Mutating a minibinder against an HTH marR-type domain-containing protein

The target was an HTH marR-type domain-containing protein.

Target sequence: MSFQQQMPTAVQSDGFMAGYLDALSLVERLHRLLLDVIKDEFERIGVLEINAVQALLLFNVGDNEVTAGELKTRGYYQGSNVSYNLKKLVEMDYMHHQRCEIDRRSVRVRLTQKGRGIHDVVAGLFERHAEGLQSRGVISHDGIDQITGALRRVERYWSDQIRYIY

Starting binder: HDYFEELFQNFLRRAQEIFGEFSEEKKEDIHLDFVLFINDNYPDMSNEEGAREFNFAELTAEEVIEFAEDMLAHLGQTLEDLLQ

Folding the sequences together gives this model.
């Protein structure tokens, strides 16, 4: 009786590929959950005029003064979605804007005091979640460092695959 | 010279001829809208060739109004919002 041993056909592709696809799925699901977590917090405190995308945008600006272009490259949304939400945030007095002296095609934005209030809600939420993840043993300090390191390496690889449009 | 700033000032002048003088606060709002709209939809507008293609001084009032409507709609706004 003869065995035809099945050569591992792309075992790296089966094992690594399956893990890679699972990671991609997790990134998408975790992003949706993050937005839902933020939305739930704002609903709980009765702030209904601001959505999770807008709240996260304010959080990402923080104490900085940045250009609208920088927000587009740092944010999770591209093009008109960022512009639309930035305009809404300016209208609601969550952000100040001013002309950029160095580049007249640019506008610089920063948080208002009202915007800092929203930023602080998000920051507090993230602090509580980080504390909960660690104290309940969901993720160890080494575990979070390993995730962060791996995600940064993937981010760099994807960035290198992307060509700039000029 | 700054072709983008000249482009904006020409648009603003035409808009004020049509809709009436804007307050300084409104002009800054319009400037934000213009920058966001042009960069999202006409990224090459900042060079001389692109800026010349949109010569607002030579557009009809109807064409300027249509541009203003498109710019505002891009950002979820209307002419009524502009004219408040």
């Amino acid at each position: 009786m003869s065995f035809q041993q099945q050569m591992p056909t792309a075992v790296q592709s089966d094992g690594f590929m399956a893990g890679y696809l699972d990671a991609l799925s997790l990134v998408e699901r975790l992003h949706r959950l993050l937005l839902d977590v933020i939305k739930d917090e704002f609903e709980r405190i009765g702030v209904l005029e601001i959505n999770a995308v807008q709240a996260l945008l304010l959080f990402n600006v923080g104490d900085n003064e940045v250009t609208a272009g920088e927000l587009k490259t740092r944010g999770y949304y591209q093009g008109s979605n960022v512009s639309y939400n930035l305009k809404k945030l300016v209208e609601m007095d969550y952000m100040h804007h001013q002309r950029c002296e160095i580049d007249r095609r640019s506008v610089r934005v920063r948080l208002t005091q009202k915007g800092r209030g929203i930023h602080d809600v998000v920051a507090g939420l993230f602090e509580r979640h980080a504390e909960g993840l660690q104290s309940r043993g969901v993720i160890s300090h080494d575990g979070i460092d390993q995730i962060t390191g791996a995600l940064r390496r993937v981010e760099r690889y994807w960035s290198d695959q992307i060509r700039y449009i000029y | 010279h700054d072709y983008f700033e000249e482009l904006f000032q020409n648009f603003l002048r035409r808009a004020q001829e049509i809709f009436g003088e804007f307050s300084e606060e409104k002009k800054e709002d319009i400037h934000l809208d213009f920058v966001l709209f042009i960069n999202d939809n006409y990224p090459d507008m900042s060079n001389e060739e692109g800026a010349r293609e949109f010569n607002f001084a030579e557009l009809t009032a109807e064409e300027v109004i249509e541009f203003a409507e498109d710019m505002l709609a891009h950002l979820g706004q209307t002419l009524e919002d502009l004219l408040q």

Nothing was measured in the lab, and all structures and effects on binding here are a model's predictions.

The first variant was Gln77→Leu, in a binder loop where the glutamine had hydrogen-bonded to the target's Glu91. It was predicted to strengthen binding and became the template, the design on which the next mutation was made. Leu77 lay against target Lys87, whose long hydrocarbon stem probably suited a nonpolar neighbor. Elsewhere, binder Asn39, Tyr42 and Met45 gained hydrogen bonds to target Arg105, while Ser46 and Gly76 each lost a contact, so the benefit may not have been purely local.

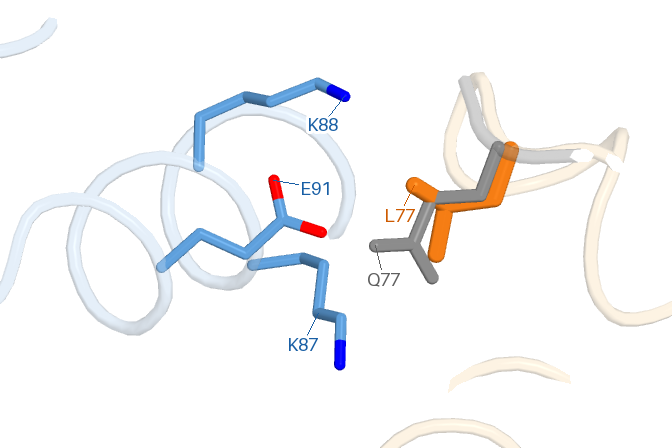
Gln77→Leu near target Lys87, Lys88 and Glu91, with the old side chain in gray, the new one in orange and target residues in blue. Each close-up shows one of several predicted models, with close polar atoms joined by dashes; some don't hold up in repeat predictions, and the text doesn't count them.

Next came Gly50→Leu in the binder's third helix, where the glycine had made no lasting contact with the target. Predicted affinity rose, and the mutation was kept. Leu50 only grazed target Arg105, but binder Val35 and Asn47 picked up contacts with that arginine, and binder His31 hydrogen-bonded to the backbone of target Arg104. Leucine favors a helix much more than glycine does, so it may have steadied this part of the binder.

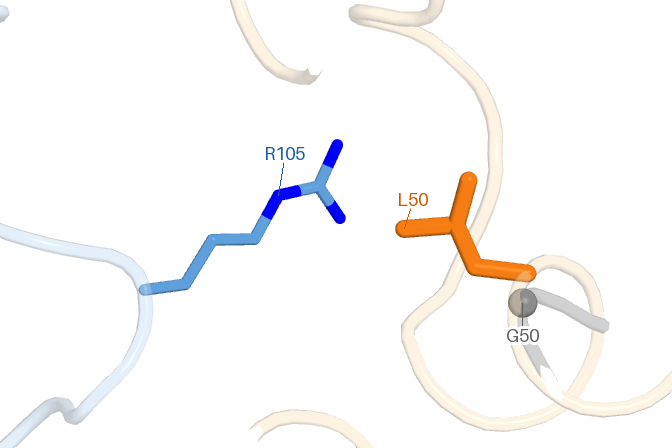
Gly50→Leu, shown with target Arg105.

Gln9→Ser shortened a first-helix residue that had just brushed target Arg99. Predicted affinity was essentially unchanged, and the template stayed as it was. The serine had no persistent target contact, and binder His31 lost its bond to the target backbone. The glutamine had apparently contributed little.

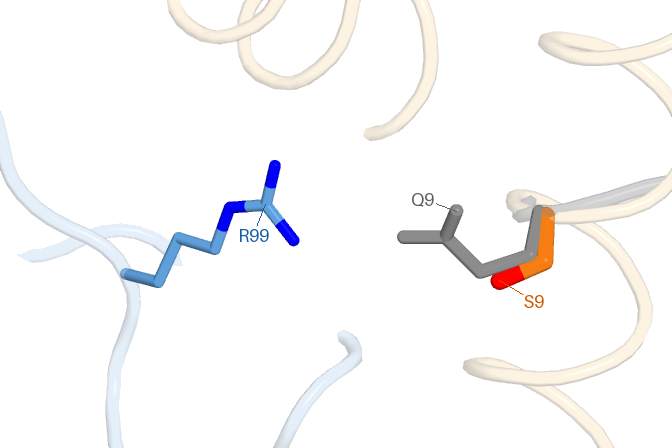
Gln9→Ser, shown with target Arg99.

In the same helix, Phe4→Glu replaced a ring that had rested against target Arg104 and Arg105. This was computed to be strongly unfavorable. The glutamate still touched both arginines but formed no salt bridge with either. Binder Asp2 regained a salt bridge to Arg104, while Glu5, His31 and Val35 each lost a contact with that target loop. An aromatic face probably supported the arginine side chains in a way a small charged group could not.

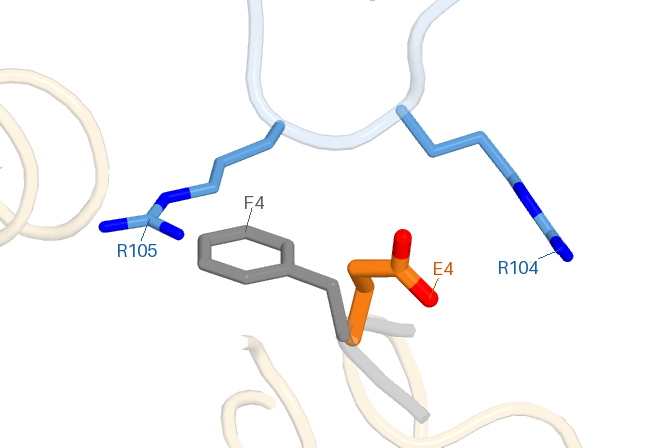
Phe4→Glu beside target Arg104 and Arg105.

Asp2→Glu lengthened a residue near the binder's N-terminus that had leaned on target Arg104. The variant scored level with the template and was not adopted. Glu2 had no steady partner on the target, which suggested that the contact at this loop position was dispensable.

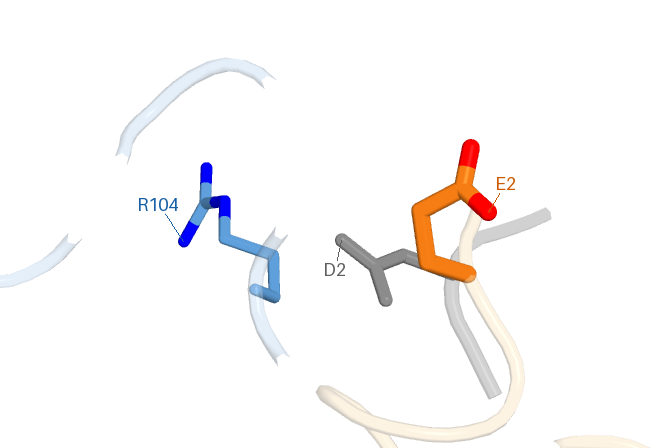
Asp2→Glu, shown with target Arg104.

Met45→Tyr changed a loop residue whose backbone had hydrogen-bonded to target Arg105. The computed effect was neutral, so methionine stayed. Tyrosine made the same bond, as might be expected of a main-chain interaction, and a new contact between binder His74 and target Ser80 brought no evident benefit.

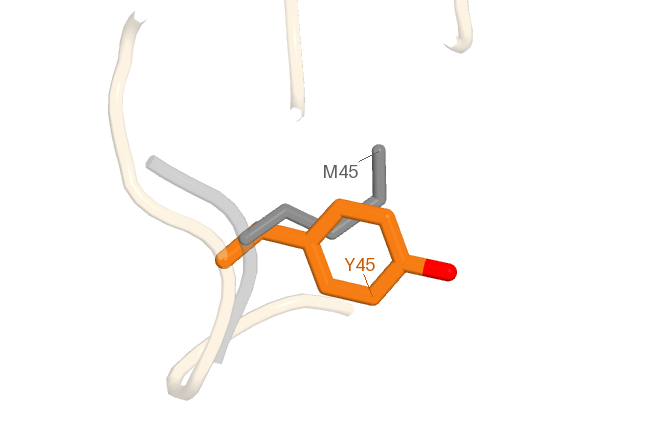
Met45→Tyr, with no target residue near enough to be drawn.

In the fourth helix, Leu75→Phe altered a side chain that had sat against target Ser83 and Lys87. Predicted affinity decreased. The phenylalanine reached the same two residues, but binder His31 and Val35 lost their respective contacts with target Arg104 and Arg105. The bulkier, stiffer ring may have shifted the way the binder sat.

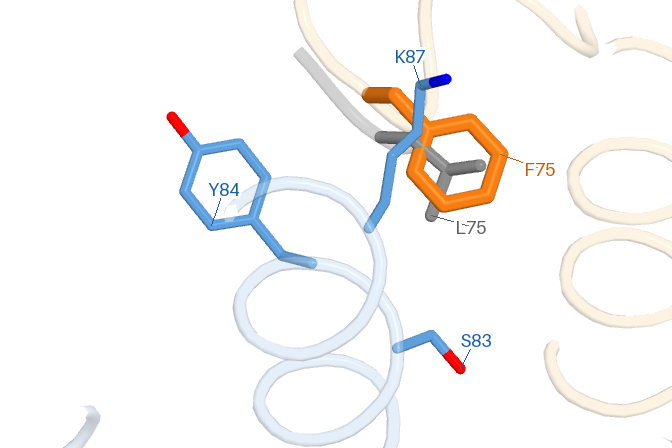
Leu75→Phe near target Ser83, Tyr84 and Lys87.

Asp29→Trp was made in the second helix, where the aspartate had lightly touched target Lys87 and His97. It scored far below the template. The tryptophan spread over target Lys87, Val90, Glu91 and His97, but binder Asp33 no longer lay against Lys87, and His31 lost its bond to the target backbone. Crowding, or the removal of a negative charge beside a lysine, may have outweighed the added surface.

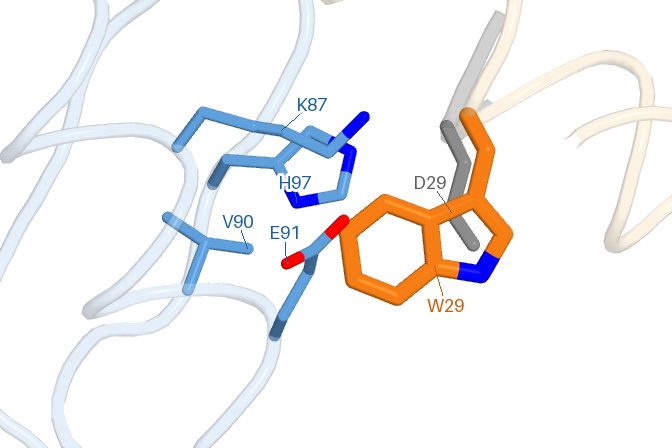
Asp29→Trp with target Lys87, Val90, Glu91 and His97.

Further along that helix, Ile38→Tyr replaced a residue in only marginal contact with target Arg105. The mutation was predicted to weaken binding. Tyr38 made a backbone hydrogen bond to that arginine and nothing was lost elsewhere, so the contacts did not explain the result.

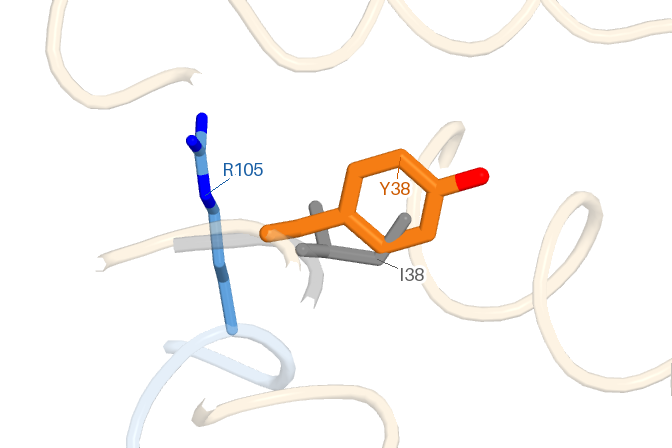
Ile38→Tyr, shown with target Arg105.

Glu5→Met changed a first-helix glutamate that had formed salt bridges with target Arg99 and Arg104. Predicted affinity fell. Methionine lay against both arginines but could not pair with their charges, and a restored salt bridge from binder Asp2 to Arg104 did not make up the difference. The negative charge seemed to matter at position 5.

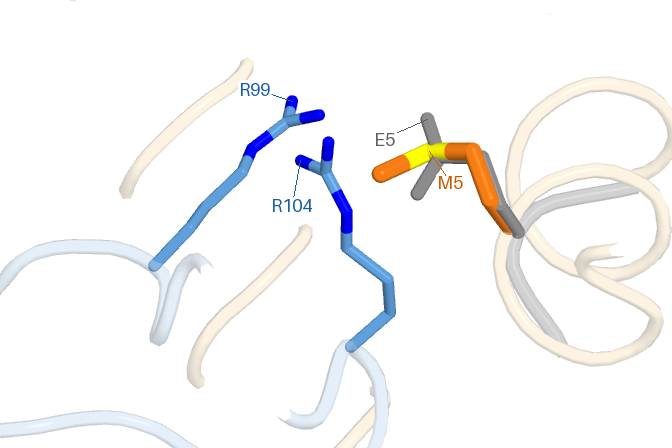
Glu5→Met beside target Arg99 and Arg104.

Leu75→His returned to the leucine that contacted target Ser83 and Lys87. Predicted affinity decreased sharply. Histidine held no stable contact with the target, and binder His31 and Val35 lost the same interactions as with phenylalanine. Both rings probably fitted less well than leucine, with the more polar one also giving up the local packing.

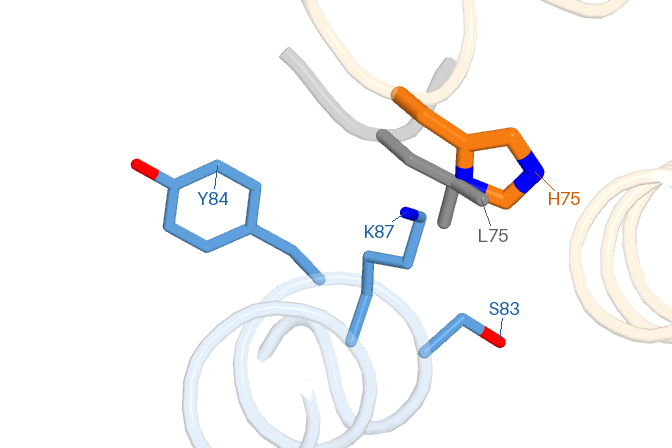
Leu75→His near target Ser83, Tyr84 and Lys87.

His31→Arg replaced the second-helix histidine that had touched target Arg99 and hydrogen-bonded to the backbone of Arg104. Predicted binding was about the same, and histidine was retained. Arg31 still contacted Arg99 but brought positive charge close to both target arginines, and binder Glu5 and Glu28 lost their salt bridges to Arg99. Why this carried no clear penalty was not apparent from the contacts.

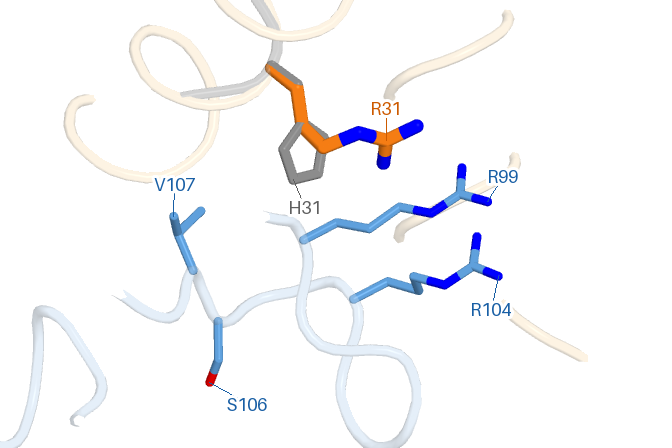
His31→Arg with target Arg99, Arg104, Ser106 and Val107.

Pro43→Glu put an acid at a loop position that had only skimmed target Arg105. The variant scored much like the template and was left behind. The glutamate remained just as peripheral and formed no salt bridge, so merely placing an opposite charge nearby seemed insufficient.

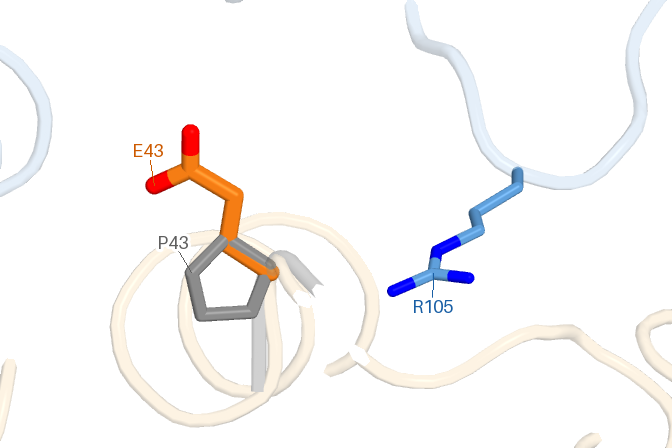
Pro43→Glu, shown with target Arg105.

Asn39→Gln added a methylene to a second-helix residue that had nestled against target Arg105, hydrogen-bonding to both its backbone and its side chain. The change was computed to be unfavorable. Glutamine kept the backbone bond and reached target Lys72, but let go of the Arg105 side chain. Binder Glu5, His31 and Val35 also lost contacts with that target loop, although Asp2 regained its salt bridge. The shorter amide probably matched the spacing better.

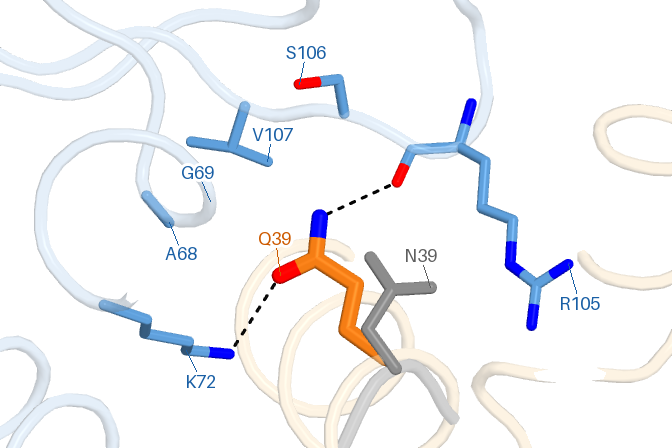
Asn39→Gln among target residues including Lys72, Arg105, Ser106 and Val107.

Leu32→Phe enlarged a second-helix side chain that had been seated on target Val90, His97 and Val107. Predicted affinity increased, and this variant became the template. The ring kept those partners and added target Lys87 and Val109, probably filling a largely nonpolar patch more completely. Binder His74 gained a contact with target Ser80, and the Leu75 backbone bonded to target Lys88. Binder His31 and Val35 again lost their contacts with Arg104 and Arg105, so those losses alone were unlikely to explain the earlier setbacks.

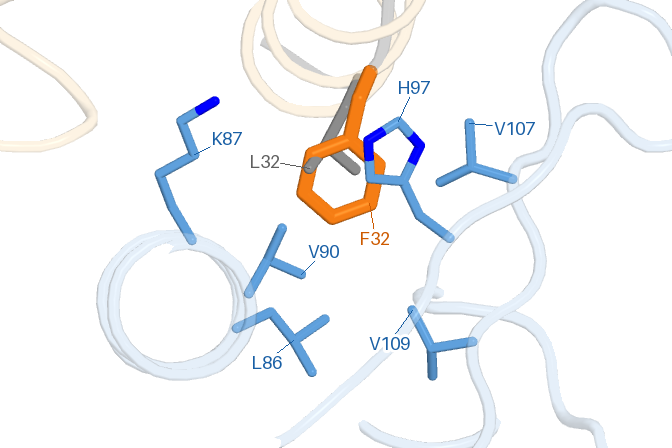
Leu32→Phe with target Leu86, Lys87, Val90, His97, Val107 and Val109.

The best design overall carried Leu32→Phe/Gly50→Leu/Gln77→Leu. It scored far above the starting binder, and its interface was predicted with confidence.

Final binder: HDYFEELFQNFLRRAQEIFGEFSEEKKEDIHFDFVLFINDNYPDMSNEELAREFNFAELTAEEVIEFAEDMLAHLGLTLEDLLQ

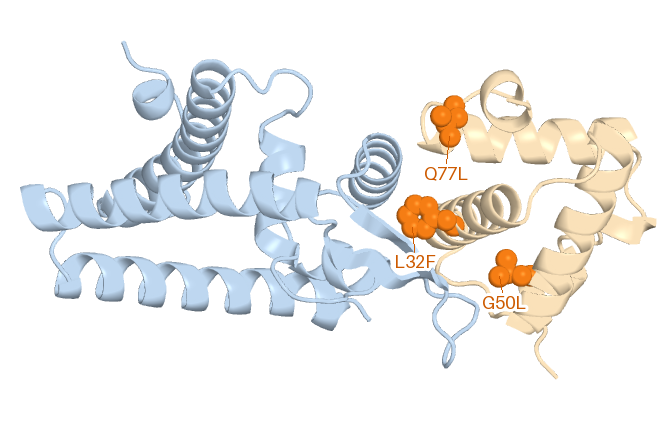
The whole final complex, with the target in pale blue, the binder in pale orange and the Leu32→Phe/Gly50→Leu/Gln77→Leu side chains as orange spheres.

Taken together, the predictions favored a binder that met this positively charged surface with well-fitted nonpolar groups as well as acids. That meant an aromatic ring at binder position 32 for the target patch around Val90, His97, Val107 and Val109, another at position 4 against target Arg104 and Arg105, and leucines at 75 and 77 along target Lys87. Leucine was also preferred to glycine at helical position 50, despite little direct contact.

Among polar residues, the predictions favored an acid at binder position 5 for target Arg99 and Arg104, and the short amide of Asn39 for target Arg105. Binder Glu28, Asp33 and Asp40 formed salt bridges with target Arg99, Lys87 and Lys72, respectively, though none was varied. Positions 2, 9, 31, 43 and 45 each tolerated the one substitution tried, without gain. The changes to avoid, as modelled, were an acid at 4, loss of the acid at 5, a longer amide at 39, and the rings tried at 29, 38 and 75.